User: Which surface of the target does this minibinder cover?

Advisor: The target is a ketosteroid isomerase-like protein from Xanthomonadales, possibly just one domain of it. The binder covers an alanine-rich helix and the exposed edge of a neighbouring strand. Every structure and binding verdict here comes from computation, not experiment.

User: Here is the target: MPLPALAATAALFTAAVPSGAAADIAQLIATDKRMQRAFVERDLEALREIFTDDYVLVVSSGTERTKADILAEVASPENRWEVNESSGWAVRVHGDTAIVVATLHQKGVDHGQPFDSHVKFSDTYIRDQGRWRNVHAHASRAVDVKPAGD

And the starting binder: GLPIFGDENGNDDNVFMPVRNDEDMEQLMEILKNQLLDMKDKGLEDSPKYQYIKDTLKELIELFVEDNPDDPEPMEFLKDMISEDPDLFRDIFQ

Predicted complex (target, then binder):
């Protein structure tokens, strides 16, 4: 008297597998490094994979840049990143959401104008199908950045 | 030091970790290595979690090498870490 295993019970499972917090923190730092390097290398594929479709960056002026804006800026021959390096990470993980704070050294050319600056950023990541994806970023001028000549 | 994973009560849903310098990064790598060893002792090598930690540690080591190409101290750390558990790292790097 075989019974069809019909009662595929609605999948009421918690997706909250406790993260290996050390692995999540390490992966968030690695993802930040890949993202920052992608600007220097013009690796648009990496940026498309890391940014969510609704990604927004808010810069110091309050200007907002979308994923499409960032990809266009990176693709433009008028722009070049020569240095784009994070340091001093502080990572906070809350389940499937994380905040990465760090200092970013940026150097390059923006529409013919050279830049060499430090910003402090706060990026919000979400876990999406086993990957950390950047959904929101806020950057401001780094206060108390070490003197020139670091 | 790195803070203990989880809050003061061992809850790892709310983890804050500063990784300020190479020493903090090295400690993070050691934590990941020890997690892999513990899971291997428990027969969990085929689990998705083991693979996630393994891939993450591999990537972190590769980035650490790229950041420090001419500094002998980070390379000595990696050499020592690898030499302590050569079978594990052979598996990680194939």

How do they meet?

Advisor: The binder's second strand pairs with target Trp89, Val91 and Val93 through backbone hydrogen bonds. Its first two helices lie against the target helix, from Ala22 to Arg37.

User: The first candidate combines F5W, F16I, M25F and E66Y. Phe5 has no steady contact, Phe16 rests on target Ala90 and Arg92, Met25 on target Trp89, and Glu66 pairs with target Arg37. What happens?

Advisor: It ranks worse. Ile16 keeps only target Arg92, Phe25 moves to target Lys33, and Tyr66 trades the salt bridge for packing and a hydrogen bond to target Glu41. Strand pairing at target Val93 also goes. Any of these changes could contribute.

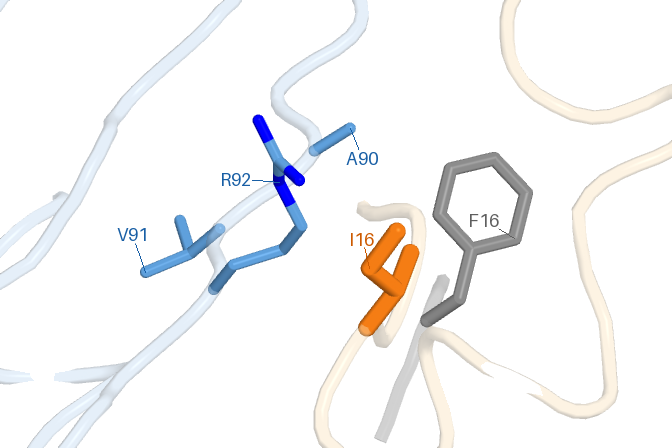
F16I beside target Ala90, Val91 and Arg92, with the old side chain gray, the new one orange and the target blue. The close-ups each come from a single predicted structure, whose polar contacts are dashed; the text follows the consensus of the predictions, so the two can differ.

User: What about D12L, I31W and K49N? Asp12 has no regular partner, Ile31 grazes target Ala22, and Lys49 grazes target Ser19 and Gly20.

Advisor: Predicted affinity falls sharply. The binder shifts, Leu12 and Trp31 find no steady contact, and Asn49 only brushes target Val17 and Pro18. Binder Leu28 leaves target Ala22, perhaps displaced by the bulky tryptophan nearby.

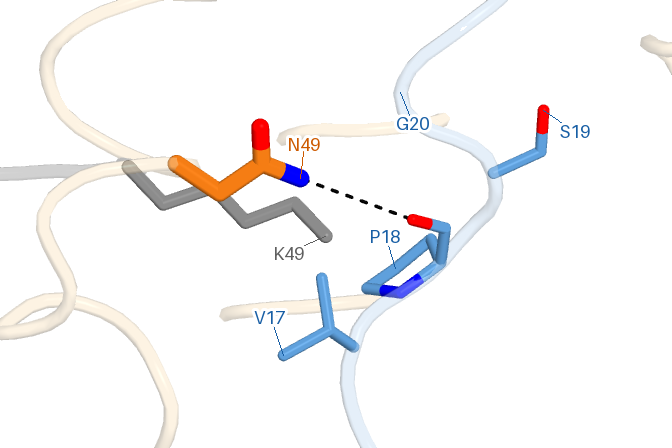
K49N with target Val17, Pro18, Ser19 and Gly20.

User: Next come M17K, L32W, Q35D and L63E. Met17 lies on target Ile25 and pairs with target Val91. Leu32 covers target Ala22 and Ala23, Gln35 skims that Ala22, and Leu63 meets target Ala30 and Lys33.

Advisor: This candidate is far less likely to bind, by the model, and has no reliable placement. Putting charges at two hydrophobic contacts is a plausible cause, as is crowding by tryptophan.

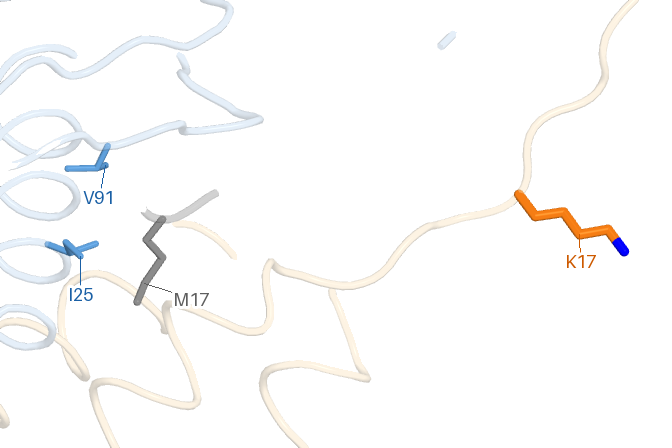
M17K with target Ile25 and Val91.

User: And P3Q, F16L and I53T? Pro3 has no steady contact, Phe16 sits on target Ala90 and Arg92, and Ile53 hardly reaches target Ala23.

Advisor: The modelled interface improves, making this the current lead. Leu16 touches target Ala90, Val91 and Arg92, while the other two positions stay peripheral and the backbone bond to target Val93 drops out. Leucine may fit the strand better, but its effect is not isolated.

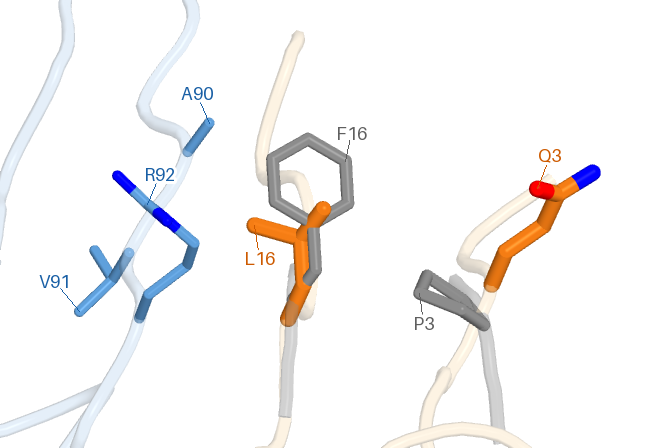
F16L and P3Q, with target Ala90, Val91 and Arg92.

User: How does L28F do alone? In the starting design, Leu28 nestles against target Ala22 and Ala26.

Advisor: It ranks far worse, and the binder cannot be placed with confidence. The larger ring may be hard to accommodate in this particular sequence.

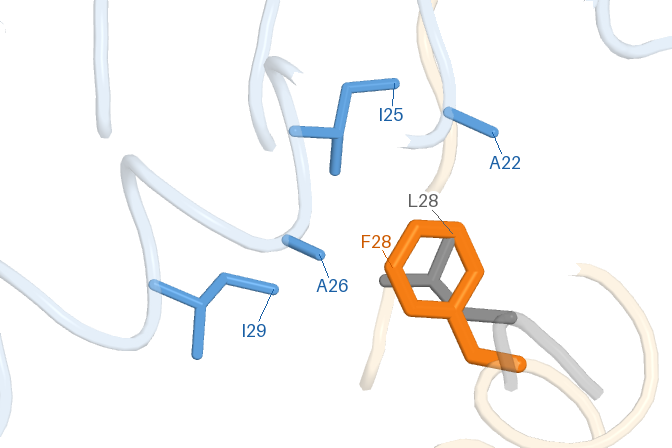
L28F with target Ala22, Ile25, Ala26 and Ile29.

User: M29L changes a first-helix residue with no steady target contact. Does it matter?

Advisor: Predicted affinity hardly moves, so the current lead stays. Leu29 is equally detached, although binder Leu32 gains target Ala26.

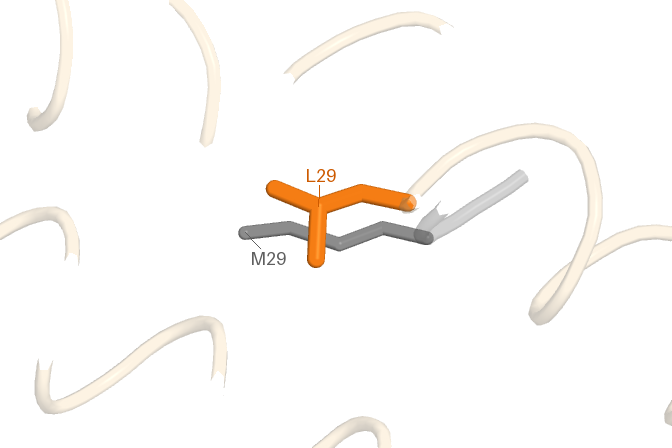
M29L, with no target residue close enough to draw.

User: What about P18I, where the strand's proline just brushes target Trp89 and Ala90?

Advisor: Predicted affinity rises, and this becomes the current lead. Ile18 packs against target Ala90, binder Val15 regains its backbone bond to target Val93, and binder Lys49 hydrogen-bonds to target Ser19. Isoleucine suits strands far better than proline, so it probably steadies the pairing.

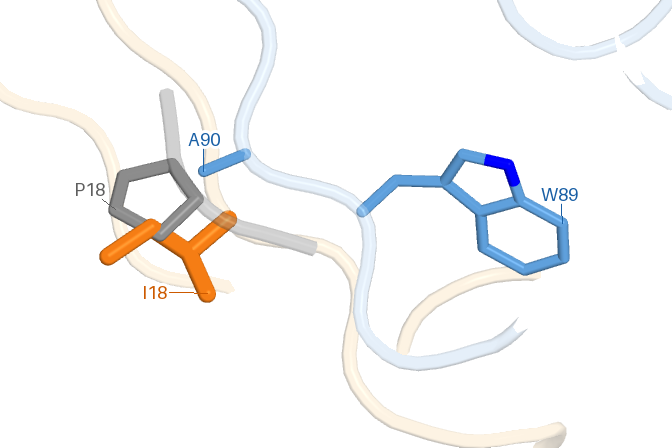
P18I with target Trp89 and Ala90.

User: Now take L28F, L32Y and L60M. Leu28 contacts target Ala26, Leu32 covers target Ala22 and Ala23, and Leu60 lightly meets target Ala26 and Ala30.

Advisor: The modelled interface deteriorates badly, leaving no dependable pose. Enlarging neighbouring side chains together may overfill the space against the target's alanines.

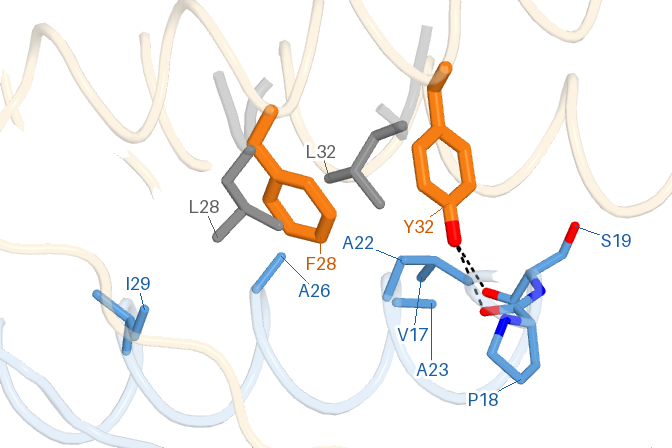
L32Y and L28F, with target Ala22, Ala23, Ala26 and Ile29.

User: And T56V? Thr56 lies against target Ala26 and Gln27, hydrogen-bonding to the latter.

Advisor: It ranks about the same and is not kept. The similarly shaped valine preserves the packing without that hydrogen bond, suggesting that shape matters more than the hydroxyl. Binder Tyr52 also loses a bond to target Trp132.

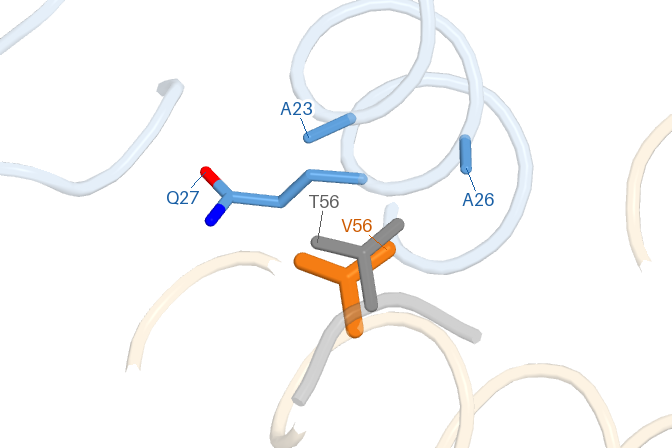
T56V with target Ala23, Ala26 and Gln27.

User: Consider D13A, N14K and Q35G. Asp13 skims target Val93 to Gly95, Asn14 packs against and hydrogen-bonds to target His94, and Gln35 rests on target Ser19.

Advisor: By the model, this candidate is less likely to bind. Ala13 stays marginal, Lys14 keeps the packing but loses the hydrogen bond, and both Gly35 and Lys49 loosen their hold on target Ser19. Lost polar contacts or a glycine-weakened helix could explain it.

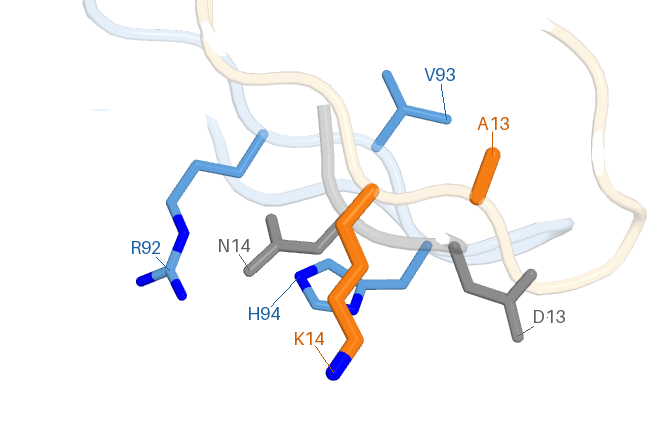
N14K and D13A, with target Arg92, Val93 and His94.

User: What does L28I do to the leucine's contact with target Ala26?

Advisor: Predicted affinity falls. Ile28 only grazes target Ala26 and Ile29. Branching next to the backbone probably leaves it with too little reach.

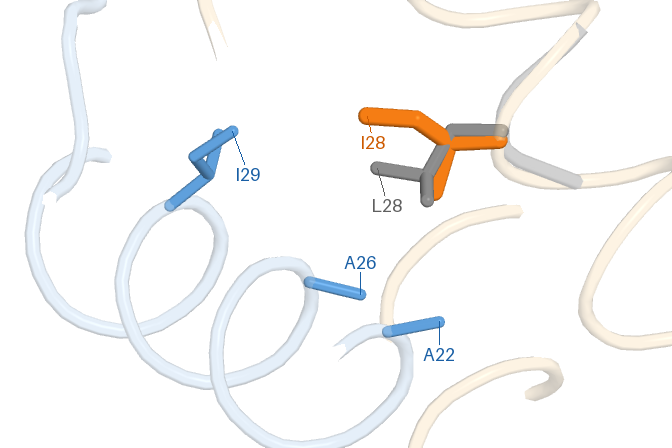
L28I with target Ala22, Ala26 and Ile29.

User: And Q35S, replacing the glutamine that leans on target Ser19?

Advisor: The modelled interface is about as good, and the current lead stands. Ser35 scarcely reaches target Ser19, so that packing seems dispensable.

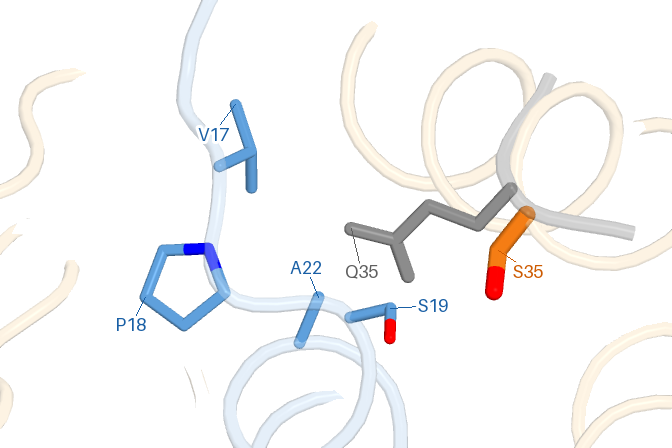
Q35S with target Val17, Pro18, Ser19 and Ala22.

User: Asn34 has no lasting target contact. What comes of N34L?

Advisor: The ranking is essentially unchanged, so it is not carried forward. Leu34 reaches target Thr14, but this loop contact apparently adds little.

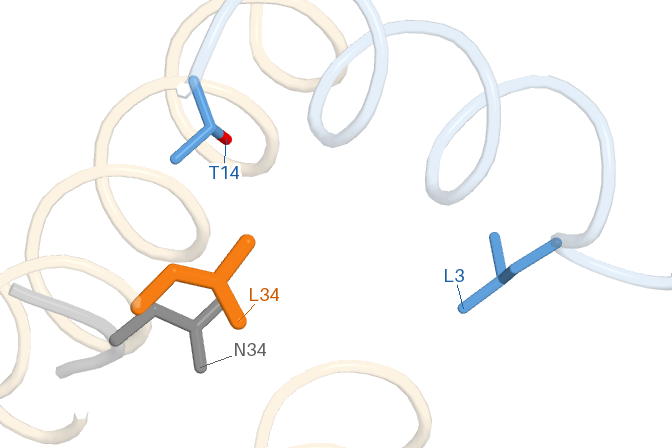
N34L with target Leu3 and Thr14.

User: How about E59S, E66D and D67E? Glu59 lies on target Ala30 and forms a salt bridge with target Arg34. Glu66 pairs with target Arg37, and Asp67 with target Lys33 and Arg37.

Advisor: The modelled interface deteriorates. Ser59 and Asp66 barely reach their arginines, Glu67 keeps only target Lys33, and binder Asn14 loses its bond to target His94. This basic patch seems to need acids of suitable length.

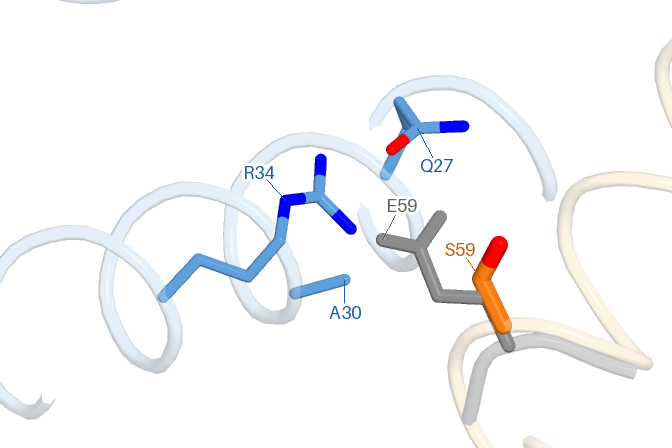
E59S with target Gln27, Ala30 and Arg34.

User: Next are Y52L, L60N and E66Q. Tyr52 covers target Ala23, Asp24 and Gln27, hydrogen-bonding to target Asp24 and Trp132. Leu60 grazes target Ala26 and Ala30, and Glu66 pairs with target Arg37.

Advisor: Binding is about as likely, by the model, and the current lead remains. Leu52 and Gln66 largely let go, but Asn60 packs against target Ala26 and bonds to its backbone. That and extra packing elsewhere may offset the losses.

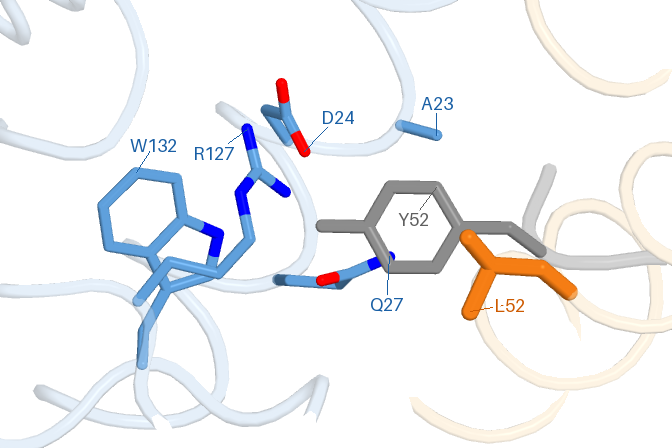
Y52L with target Ala23, Asp24, Gln27 and Trp132.

User: What about G6A, L28F, T56V and Q94S? Gly6 and Gln94 have no steady contacts, Leu28 meets target Ala26, and Thr56 meets target Ala26 and Gln27.

Advisor: It ranks better and becomes the current lead. Phe28 spreads across target Ala22, Ile25, Ala26 and Ile29, and Val56 adds target Ala23. Ala6 brushes target Pro18, while Ser94 stays clear. Since L28F fares badly in other backgrounds and T56V alone is neutral, the benefit seems to depend on the combination. The contacts do not show why the ring fits here.

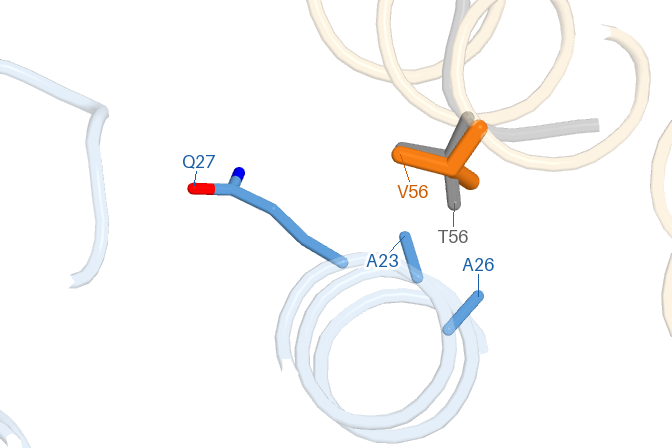
T56V with target Ala23, Ala26 and Gln27.

User: Then L16Q, V19L, V56T and F64Q? Leu16 rests on target Ala90 and Arg92, Val19 on target Ile29 and Trp89, and Val56 on target Ala23, Ala26 and Gln27. Phe64 skims target Lys33.

Advisor: Predicted affinity falls steeply. Gln16 loses target Ala90, Leu19 stops packing against target Trp89, and Thr56 loses target Ala23. A new hydrogen bond from Gln64 to target Lys33 apparently cannot make up for the thinner hydrophobic contact.

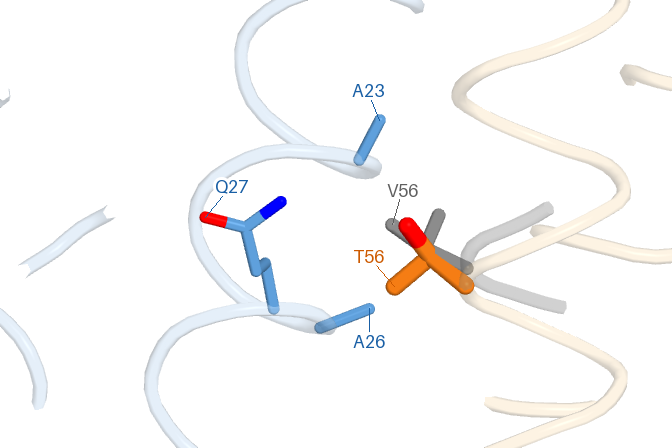
V56T with target Ala23, Ala26 and Gln27.

User: And F64M alone, given the phenylalanine's light touch on target Lys33?

Advisor: The candidate ranks level with the current lead and is not kept. Met64 has no steady contact, suggesting this position contributes little to the interface.

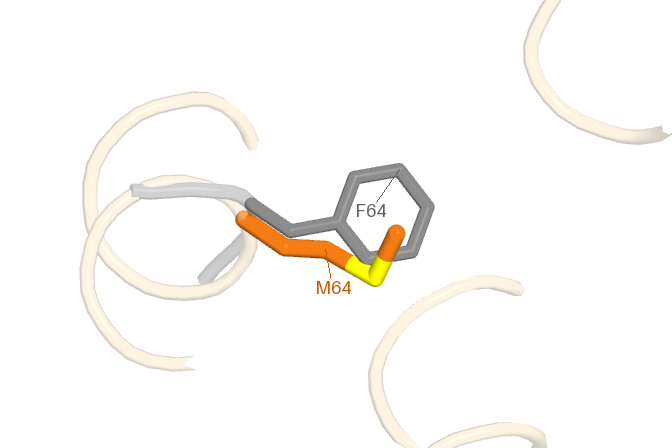
F64M, with no target residue near enough to show.

User: Which design comes out best overall?

Advisor: The one carrying P3Q, G6A, F16L, P18I, L28F, I53T, T56V and Q94S. It ranks far better than the start, with a confidently predicted interface.

Its sequence is: GLQIFADENGNDDNVLMIVRNDEDMEQFMEILKNQLLDMKDKGLEDSPKYQYTKDVLKELIELFVEDNPDDPEPMEFLKDMISEDPDLFRDIFS

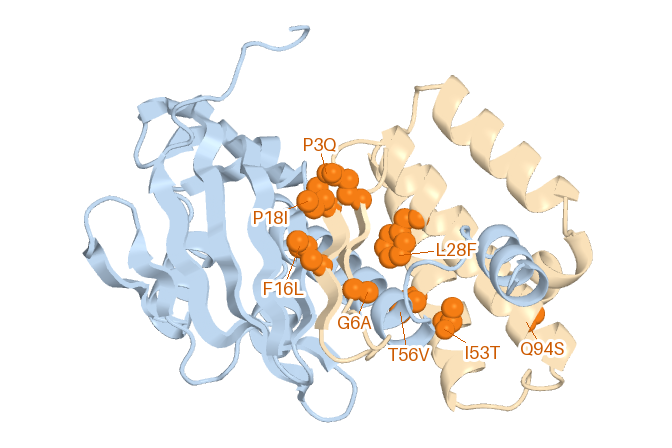
The final complex, with the target pale blue, the binder pale orange and side chains that differ from the start as orange spheres.

User: What does this target want from a binder?

Advisor: The predictions favor a regular strand paired with target Trp89 to Val93, carrying hydrophobic side chains at binder Leu16, Met17, Ile18 and Val19. Replacing proline at position 18 is the only gain traced to a single mutation.

Against the target's alanine-rich helix, they favor close nonpolar packing from binder positions 28, 32, 56 and 63. Leucine is the safer choice at 28, while phenylalanine fits only alongside other mutations. Farther along, they favor Glu59, Glu66 and Asp67 facing target Lys33, Arg34 and Arg37, although a candidate without Glu66 holds its rank.

They disfavor isoleucine at 28 and, on evidence from combined mutations, charged or polar replacements in the hydrophobic strand, extra bulk at 31 and 32, and shortening the acids together.